# Mutating a nanobody against a BolA family regulator

The target is a bacterial BolA family transcriptional regulator.

Target sequence: MLNHEVKQRIESGIQGAECLVSEFSGGNDHYSVVVIADAFDGQAALKRHRMIMELFQNEMNTGEVHALTIKTFTRQQWENEKQKMAAKPF

Starting nanobody, numbered sequentially rather than by an antibody scheme: DVQLVESGGGLVQPGGSLRLSCAASGFTSSLLIMGWFRQAPGKEREFIGAIDRLFDAAYYAISERGRFTISRDNSKNTLYLQMNSLRPEDTAVYYCAATSTYLGSMNRPESYDYWGQGTLVTVSS

Computed backbone of the complex, before any changes:
């Protein structure tokens, strides 16, 4: 899948989500995704992961998506993470 | 703006080792990915590997054979490339690159917003 297709799938499948996507193999089948949504509020990390993985169930079964590495944040958690990054160099 | 300055290039014998540095300055807190490319004469830029800040993980080109290691020192805002078991084929200009976006492929030069001027590595028998 192309990066923008992965982004759209996630942002369409999870209410209010913003998704950052990077492909890391060059083969369009290995992705790192950061998903930011208040729909994750009150959800355990395992549940959040499953909510995203379910969106790609077919593509993972066919091998079109070979790896999907996921981090999830509520909007507040994402603001906190950005503040941590702003406080230190890369 | 972000500025990247590579250093540590030079002449090295085959089988030798070299560590390259990339010092980043400016608005570096927005950077998400930093990586290394190289360009030999008459060839296109070749991806070596990159570090993803959000996942704190390094990714390497599929053709990479475990001779090169990417690391960072976030107290100095510096990316490193450790090169071991160097060969004449490794002779190239080595470039540091960075981006604040997540909408590209790490192995494509077009995915990177900022580039250093490069540092020359010559491996000569």
């Amino acid at each position: 899948m192309l990066n923008h297709e992965v982004k759209q799938r996630i942002e369409s499948g999870i209410q209010g989500a913003e998704c950052l996507v990077s492909e890391f193999s060059g083969g369009n089948d290995h992705y790192s995704v950061v998903v930011i949504a208040d729909a994750f509020d009150g959800q355990a990390a395992l549940k959040r992961h499953r909510m995203i993985m379910e969106l790609f169930q077919n593509e993972m079964n066919t091998g079109e998506v070979h790896a999907l590495t996921i981090k999830t944040f509520t909007r507040q958690q994402w603001e906190n993470e950005k503040q941590k990054m702003a406080a230190k160099p890369f | 703006d972000v500025q990247l300055v590579e250093s540590g290039g030079g002449l090295v014998q085959p089988g030798g080792s070299l560590r390259l540095s990339c010092a980043a300055s400016g608005f570096t807190s927005s950077l998400l990915i930093m990586g290394w490319f190289r360009q030999a004469p008459g060839k296109e830029r070749e991806f070596i590997g990159a570090i993803d800040r959000l996942f704190d993980a390094a990714y390497y080109a599929i053709s990479e054979r475990g001779r090169f290691t990417i690391s960072r020192d976030n107290s100095k805002n510096t990316l490193y490339l450790q090169m071991n078991s160097l060969r004449p084929e490794d002779t190239a200009v080595y470039y540091c690159a960075a981006t604040s976006t997540y909408l590209g492929s790490m192995n494509r030069p077009e995915s990177y917003d900022y580039w250093g001027q490069g540092t020359l590595v010559t491996v000569s028998s």

All structures and binding changes described here are computed predictions, not experimental observations.

## Mutant 1: p.Met34Trp + p.Asp52Phe + p.Tyr59Val

Do these mutations in CDR1 and CDR2 strengthen binding to the target?

Result: Yes, they strengthen predicted binding. Binder Phe52 rests against target Ser32, which aspartate only grazed. Val59 keeps tyrosine's contact with target Phe24 but loses its hydrogen bond to Ser32, while Trp34, like methionine, meets target Phe90. Replacing a poorly paired charge with a ring may help, though no mutation is tested alone. This becomes the working design.

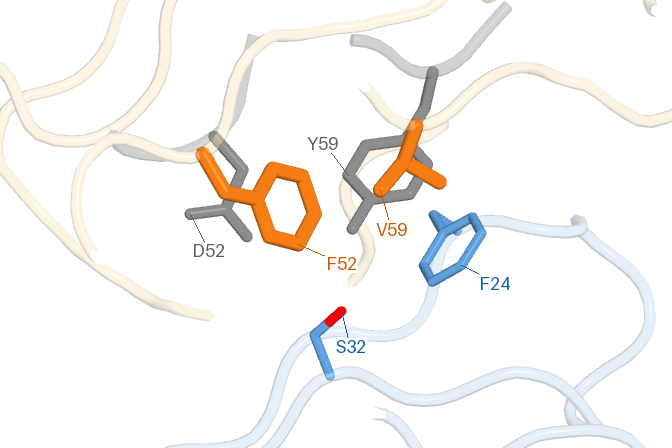
The p.Tyr59Val and p.Asp52Phe sites near target Phe24 and Ser32, with old side chains gray, new ones orange and target residues blue. These views use one predicted model apiece and draw its polar contacts as dashes; only those that persist from model to model count as bonds in the text.

## Mutant 2: p.Tyr102Gly

Is this CDR3 mutant a stronger or weaker binder than the working design?

Result: Neither, it is predicted to be about on par. Binder Tyr102 lay against target Leu20, Val21, Ser22, Ser32 and Val34, whereas glycine offers only a backbone hydrogen bond to Ser22. New contacts may compensate: binder Ile33 and Phe47 reach target Phe24, and binder Leu103 reaches target Leu20. The working design keeps tyrosine.

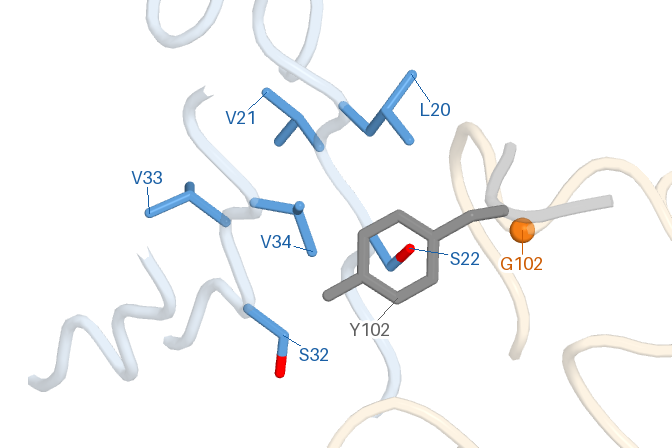
The p.Tyr102Gly site with target Leu20, Val21, Ser22, Ser32 and Val34.

## Mutant 3: p.Ile51Met + p.Leu103Trp

Does this pair compromise binding relative to the working design?

Result: No, it roughly matches it in the prediction. In CDR2, Met51 touches target Phe90 as isoleucine did. In CDR3, Trp103 only skims target Val21, as leucine did, so the larger ring finds no added contact. Neither mutation is kept.

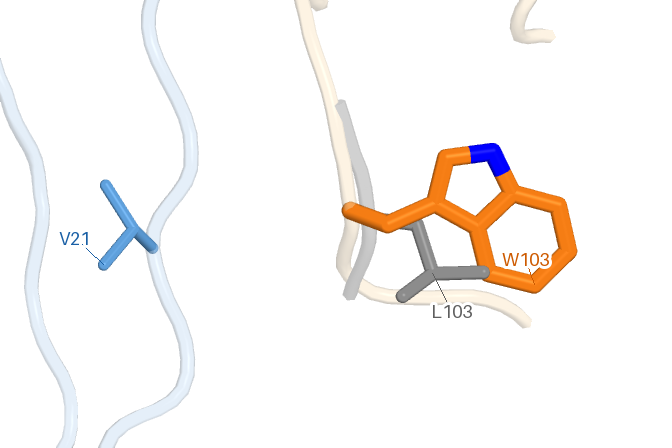
The p.Leu103Trp site beside target Val21.

## Mutant 4: p.Gly104Glu + p.Met106Gly

What do these CDR3 mutations do to binding?

Result: They enhance predicted binding. Both positions keep their backbone hydrogen bonds to target Glu23, and 104 also keeps one to target Asn3. Methionine's contact with target Ser22 disappears, but the backbone of binder Leu103 now bonds to that serine, and binder Ile33 and Phe47 meet target Phe24. With no new side-chain contact at either mutated site, the gain may reflect better seating of the loop. Both mutations join the working design.

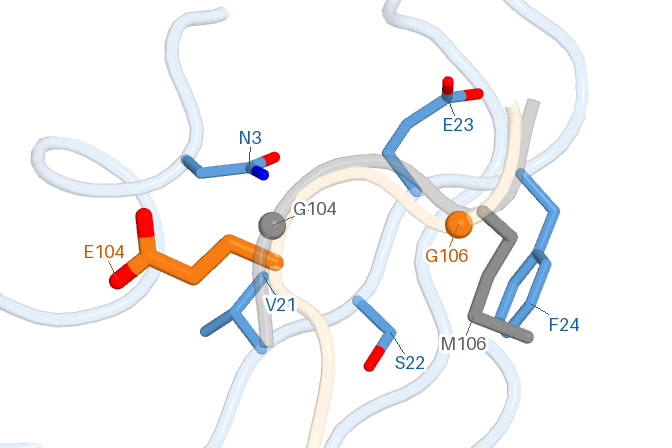
The p.Gly104Glu and p.Met106Gly sites with target Asn3, Ser22, Glu23 and Phe24.

## Mutant 5: p.Phe52Trp + p.Tyr102Glu + p.Glu104Asp

Is it true that these mutations would leave binding unaffected?

Result: No, binding is expected to drop. Binder Trp52 adds target Leu20, Ser22 and Val34 to phenylalanine's contacts. However, binder Glu102 retains only Leu20 among tyrosine's partners and sits near the negative charge of target Glu18, while Asp104 loses the backbone bond to target Glu23. Repulsion and lost hydrogen bonds plausibly outweigh the added packing. The mutant is set aside.

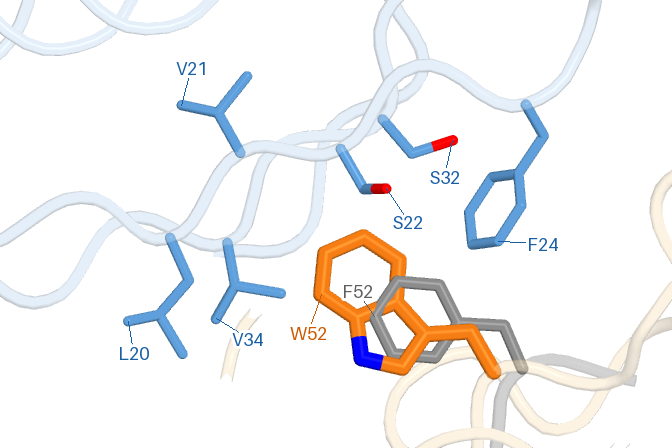
The p.Phe52Trp site among target Leu20, Ser22, Phe24, Ser32 and Val34.

## Mutant 6: p.Glu104Arg + p.Gly106Tyr

Do these larger CDR3 side chains strengthen binding?

Result: No, modelled binding gets much weaker. Binder Tyr106 adds contact with target Ser22, Glu23 and Phe24, but Arg104 trades backbone bonds to target Asn3 and Glu23 for one to Ser22. Binder Thr28, Ser29 and Ile33 also lose contacts, suggesting that the extra bulk disturbs the fit as far away as CDR1. Neither mutation is kept.

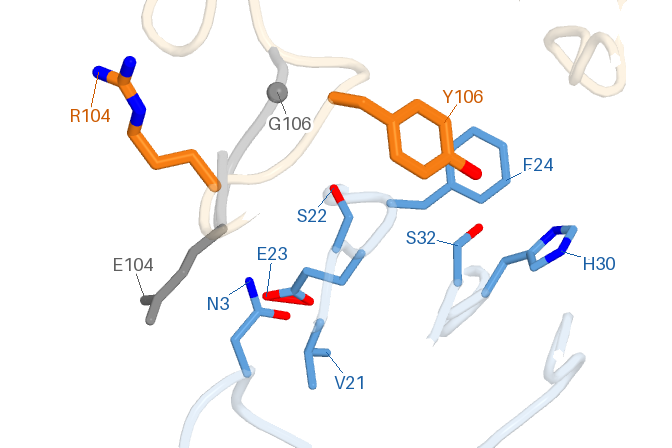
The p.Gly106Tyr and p.Glu104Arg sites with target Asn3, Ser22, Glu23 and Phe24.

## Mutant 7: p.Ser105Tyr

Is this CDR3 mutant a stronger or weaker binder than the working design?

Result: Stronger, by prediction. Binder Ser105 hardly reached target Asn3 and Glu23, whereas tyrosine lies against both. Its broad ring probably adds packing around residues that the neighboring binder backbone already holds. This mutation stands alone, so it earns the credit, and it enters the working design.

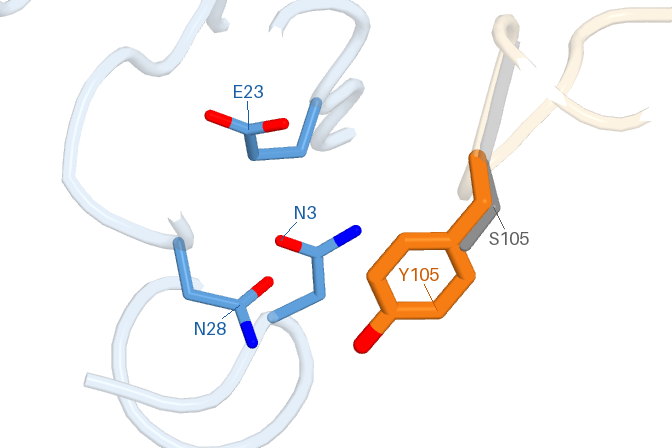
The p.Ser105Tyr site with target Asn3, Glu23 and Asn28.

## Mutant 8: p.Trp34Met + p.Glu104Asp + p.Tyr105Lys

Does this combination compromise binding?

Result: Yes, it compromises predicted binding. Binder Lys105 replaces the ring's packing with a salt bridge to target Glu23 and a hydrogen bond to target Asn28. Asp104 adds contacts with target Asn3, and Met34 still touches target Phe90. Polar groups must shed water to pair, so the new bonds may not repay the lost aromatic surface. The working design is unchanged.

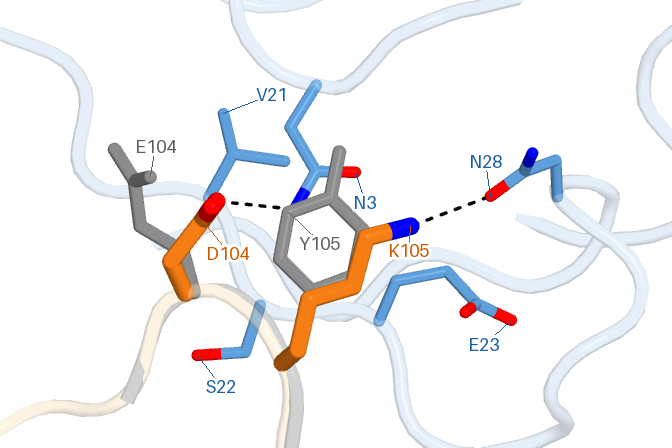
The p.Glu104Asp and p.Tyr105Lys sites with target Asn3, Glu23 and Asn28.

## Mutant 9: p.Arg53Tyr

What does this CDR2 mutation do to binding?

Result: It severely impairs computed binding. Binder Arg53 hydrogen-bonded to the backbone of target Met85, Lys88 and Pro89 and leaned on Met85 and Phe90. Tyrosine keeps only the packing with Met85, and binder Thr28, Leu31 and Trp34 lose hold of Phe90. Arginine can donate to several carbonyls at once, which probably secures the target's C-terminal tail. Arg53 stays.

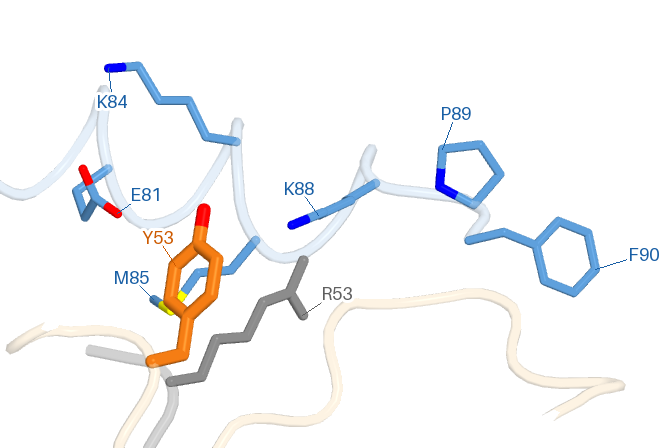
The p.Arg53Tyr site with target Met85, Lys88, Pro89 and Phe90.

## Mutant 10: p.Tyr102Glu + p.Tyr112Arg

Is it true that replacing these CDR3 tyrosines would leave binding unaffected?

Result: No, predicted binding drops sharply. Binder Tyr102 engaged target Leu20, Val21 and Ser22, while Tyr112 only brushed target Phe24. The mutant cannot be placed reliably on the target, so its contacts cannot explain the loss. Repulsion from target Glu18, as proposed for mutant 5, is only a possibility. Both tyrosines stay.

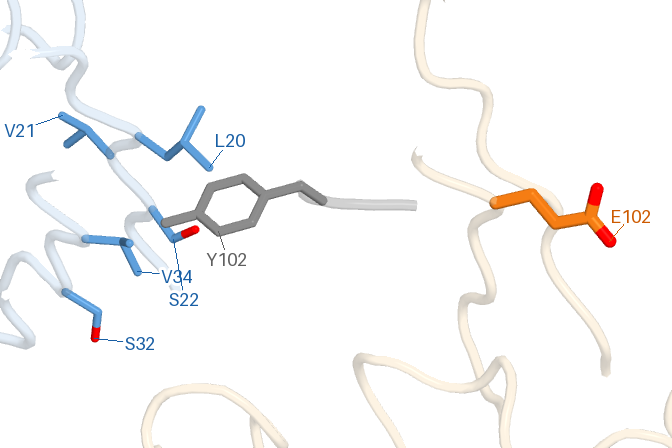
The p.Tyr102Glu site, overlaid on the working design's pose, with target Leu20, Val21 and Ser22.

## Mutant 11: p.Ile33Val + p.Phe55Asp + p.Tyr102Trp

Do these mutations, one in each CDR, strengthen binding?

Result: No, predicted binding gets far weaker. Binder Phe55 covered target strand residues Ser32 to Val34 and Thr69 to Lys71, whereas aspartate merely hydrogen-bonds to Ser32. Binder Val33 still meets target Phe24, and Trp102 stays by target Leu20 and Val21. Swapping the ring at 55 for a charge is the likeliest cause, though it is not isolated. None is carried forward.

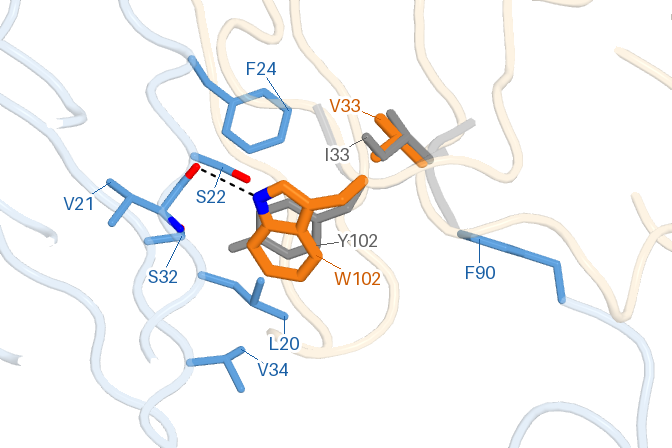
The p.Tyr102Trp and p.Ile33Val sites with target Leu20, Val21, Ser22, Phe24 and Val34.

## Mutant 12: p.Ile33Tyr + p.Arg53Leu

Is this mutant a stronger or weaker binder than the working design?

Result: Much weaker, as modelled. Binder Tyr33 keeps contact with target Phe24 and adds a hydrogen bond to target Ser22. Leu53, whose side chain cannot donate hydrogen bonds, finds no stable partner, and binder Thr28, Trp34 and Ile51 lose target Phe90. The resemblance to mutant 9 points to the missing arginine. The pair is dropped.

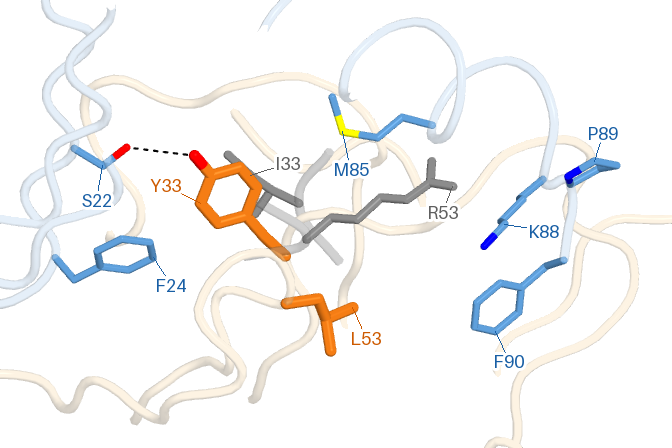
The p.Arg53Leu and p.Ile33Tyr sites with target Ser22, Phe24, Met85 and Phe90.

## Mutant 13: p.Leu31Tyr + p.Tyr102His + p.Gly106Ala

Do these CDR1 and CDR3 mutations compromise binding?

Result: Yes, predicted binding suffers greatly. Binder Tyr31 still touches target Phe90, His102 loses the hydrogen bond to target Ser22, and Ala106 reaches target Phe24 as binder Ile33 leaves it. Around Phe90, binder Ala24 and Phe27 gain contact while Thr28 and Ile51 lose it. These exchanges do not clearly explain so large a loss. The working design stands.

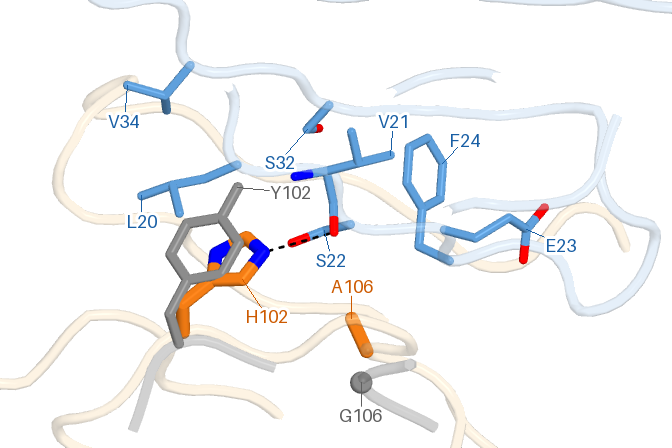
The p.Tyr102His and p.Gly106Ala sites along target Leu20 to Phe24.

## Mutant 14: p.Glu104Thr + p.Tyr105Gly + p.Gly106Ser

What does rewriting this CDR3 stretch do to binding?

Result: It greatly impairs predicted binding. Binder Thr104 bonds through its backbone to target Ser22 instead of Asn3 and Glu23, and Gly105 has no ring to cover those two residues. Ser106 adds a backbone bond to Ser22, apparently too little compensation. Binder Ile33 and Phe52 also lose target Phe24. None is kept.

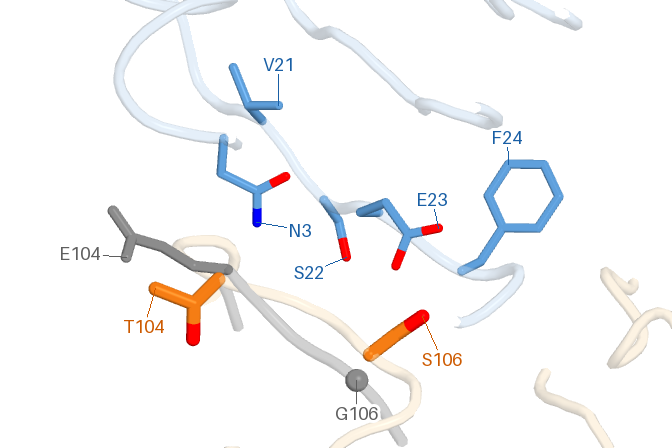
The p.Glu104Thr and p.Gly106Ser sites with target Asn3, Ser22, Glu23 and Phe24.

## Mutant 15: p.Leu32Gly + p.Glu104Thr

Is it true that this pair would leave binding unaffected?

Result: No, binding is expected to fall steeply. In CDR1, glycine gives up leucine's hydrophobic contact with target Met85 and scarcely reaches target Phe90. Binder Thr104 again exchanges backbone bonds to target Asn3 and Glu23 for one to Ser22. Its branched side chain may alter the loop's shape, but either mutation could be responsible. Both are set aside.

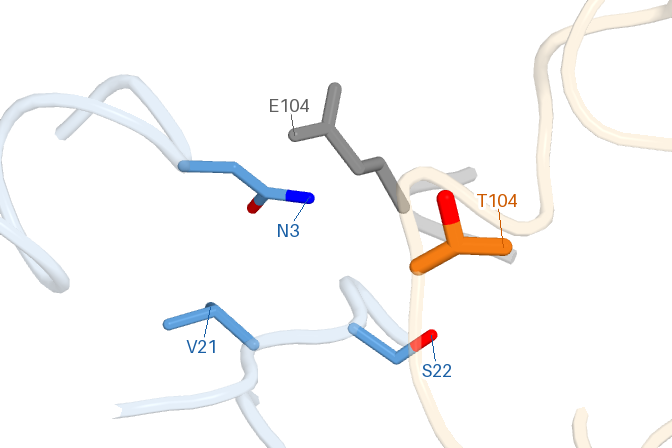
The p.Glu104Thr site with target Asn3, Val21 and Ser22.

## Mutant 16: p.Phe55Met + p.Gly106Arg + p.Asn107Val

Do these CDR2 and CDR3 mutations strengthen binding?

Result: No, computed binding gets much weaker. Binder Met55 keeps the ring's partners except target Val34. Arg106 bonds to target Ser22 and lies on Phe24, while Val107 meets target Ser25 and Gly26. Binder Ile33, Phe47 and Phe52 all lose Phe24, so arginine may be displacing a hydrophobic cluster. The working design is unchanged.

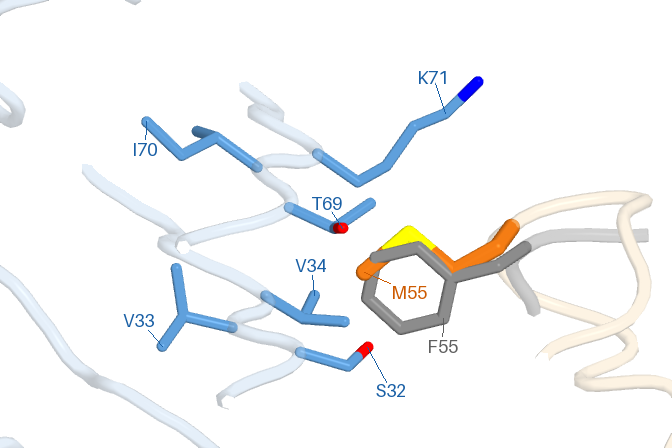
The p.Phe55Met site against target Ser32 to Val34 and Thr69 to Lys71.

## Mutant 17: p.Tyr105Ser + p.Asn107Tyr

Does moving tyrosine along CDR3 give a stronger or weaker binder?

Result: Weaker, by prediction. Binder Tyr107 settles against target Glu23, Phe24 and Gly26, which asparagine only skimmed, but Ser105 surrenders the packing against target Asn3 and Glu23. This reverses mutant 7, and the new ring apparently cannot make up for it. Neither mutation is kept.

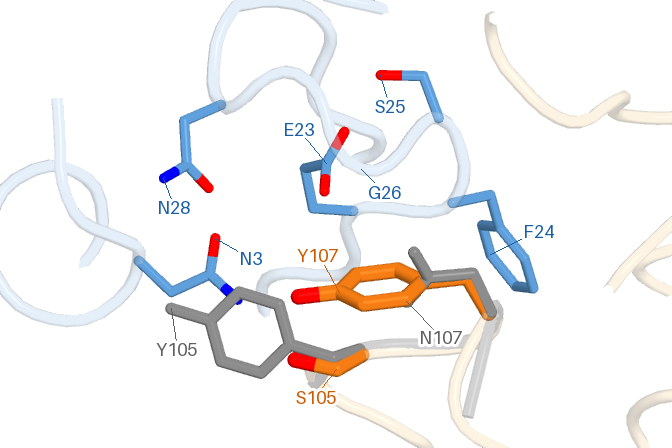
The p.Asn107Tyr and p.Tyr105Ser sites with target Asn3, Glu23, Phe24 and Gly26.

## The final design and what the target favors

The best design is mutant 7, carrying p.Met34Trp + p.Asp52Phe + p.Tyr59Val + p.Gly104Glu + p.Ser105Tyr + p.Met106Gly. It is predicted to bind far better than the starting nanobody, with a confidently modelled interface.

Final sequence: DVQLVESGGGLVQPGGSLRLSCAASGFTSSLLIWGWFRQAPGKEREFIGAIFRLFDAAVYAISERGRFTISRDNSKNTLYLQMNSLRPEDTAVYYCAATSTYLEYGNRPESYDYWGQGTLVTVSS

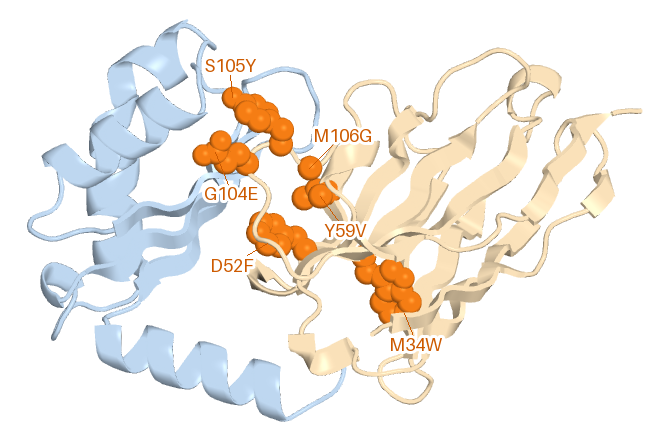
The final complex, with the target pale blue, the binder pale orange and side chains that differ from the start as orange spheres.

At the target's C-terminal tail, the predictions favor binder Arg53 for backbone hydrogen bonds, with hydrophobic binder residues 31, 34 and 51 around target Phe90. They also favor binder Phe55 across the target's strands and a nonpolar cluster of binder Ile33, Phe47, Phe52 and Val59 around target Phe24, although that evidence comes from combined mutations.

In CDR3, they favor backbone bonds to target Asn3 and Glu23, with Glu104, an aromatic ring at 105 and glycine at 106. Binder Tyr102 can become glycine at little predicted cost, so a well-connected residue is not necessarily essential.

The predictions argue most directly against replacing Arg53. More tentatively, they disfavor negative charge at binder positions 55 and 102, threonine or arginine at 104, and side chains at 106 that disturb the cluster around target Phe24.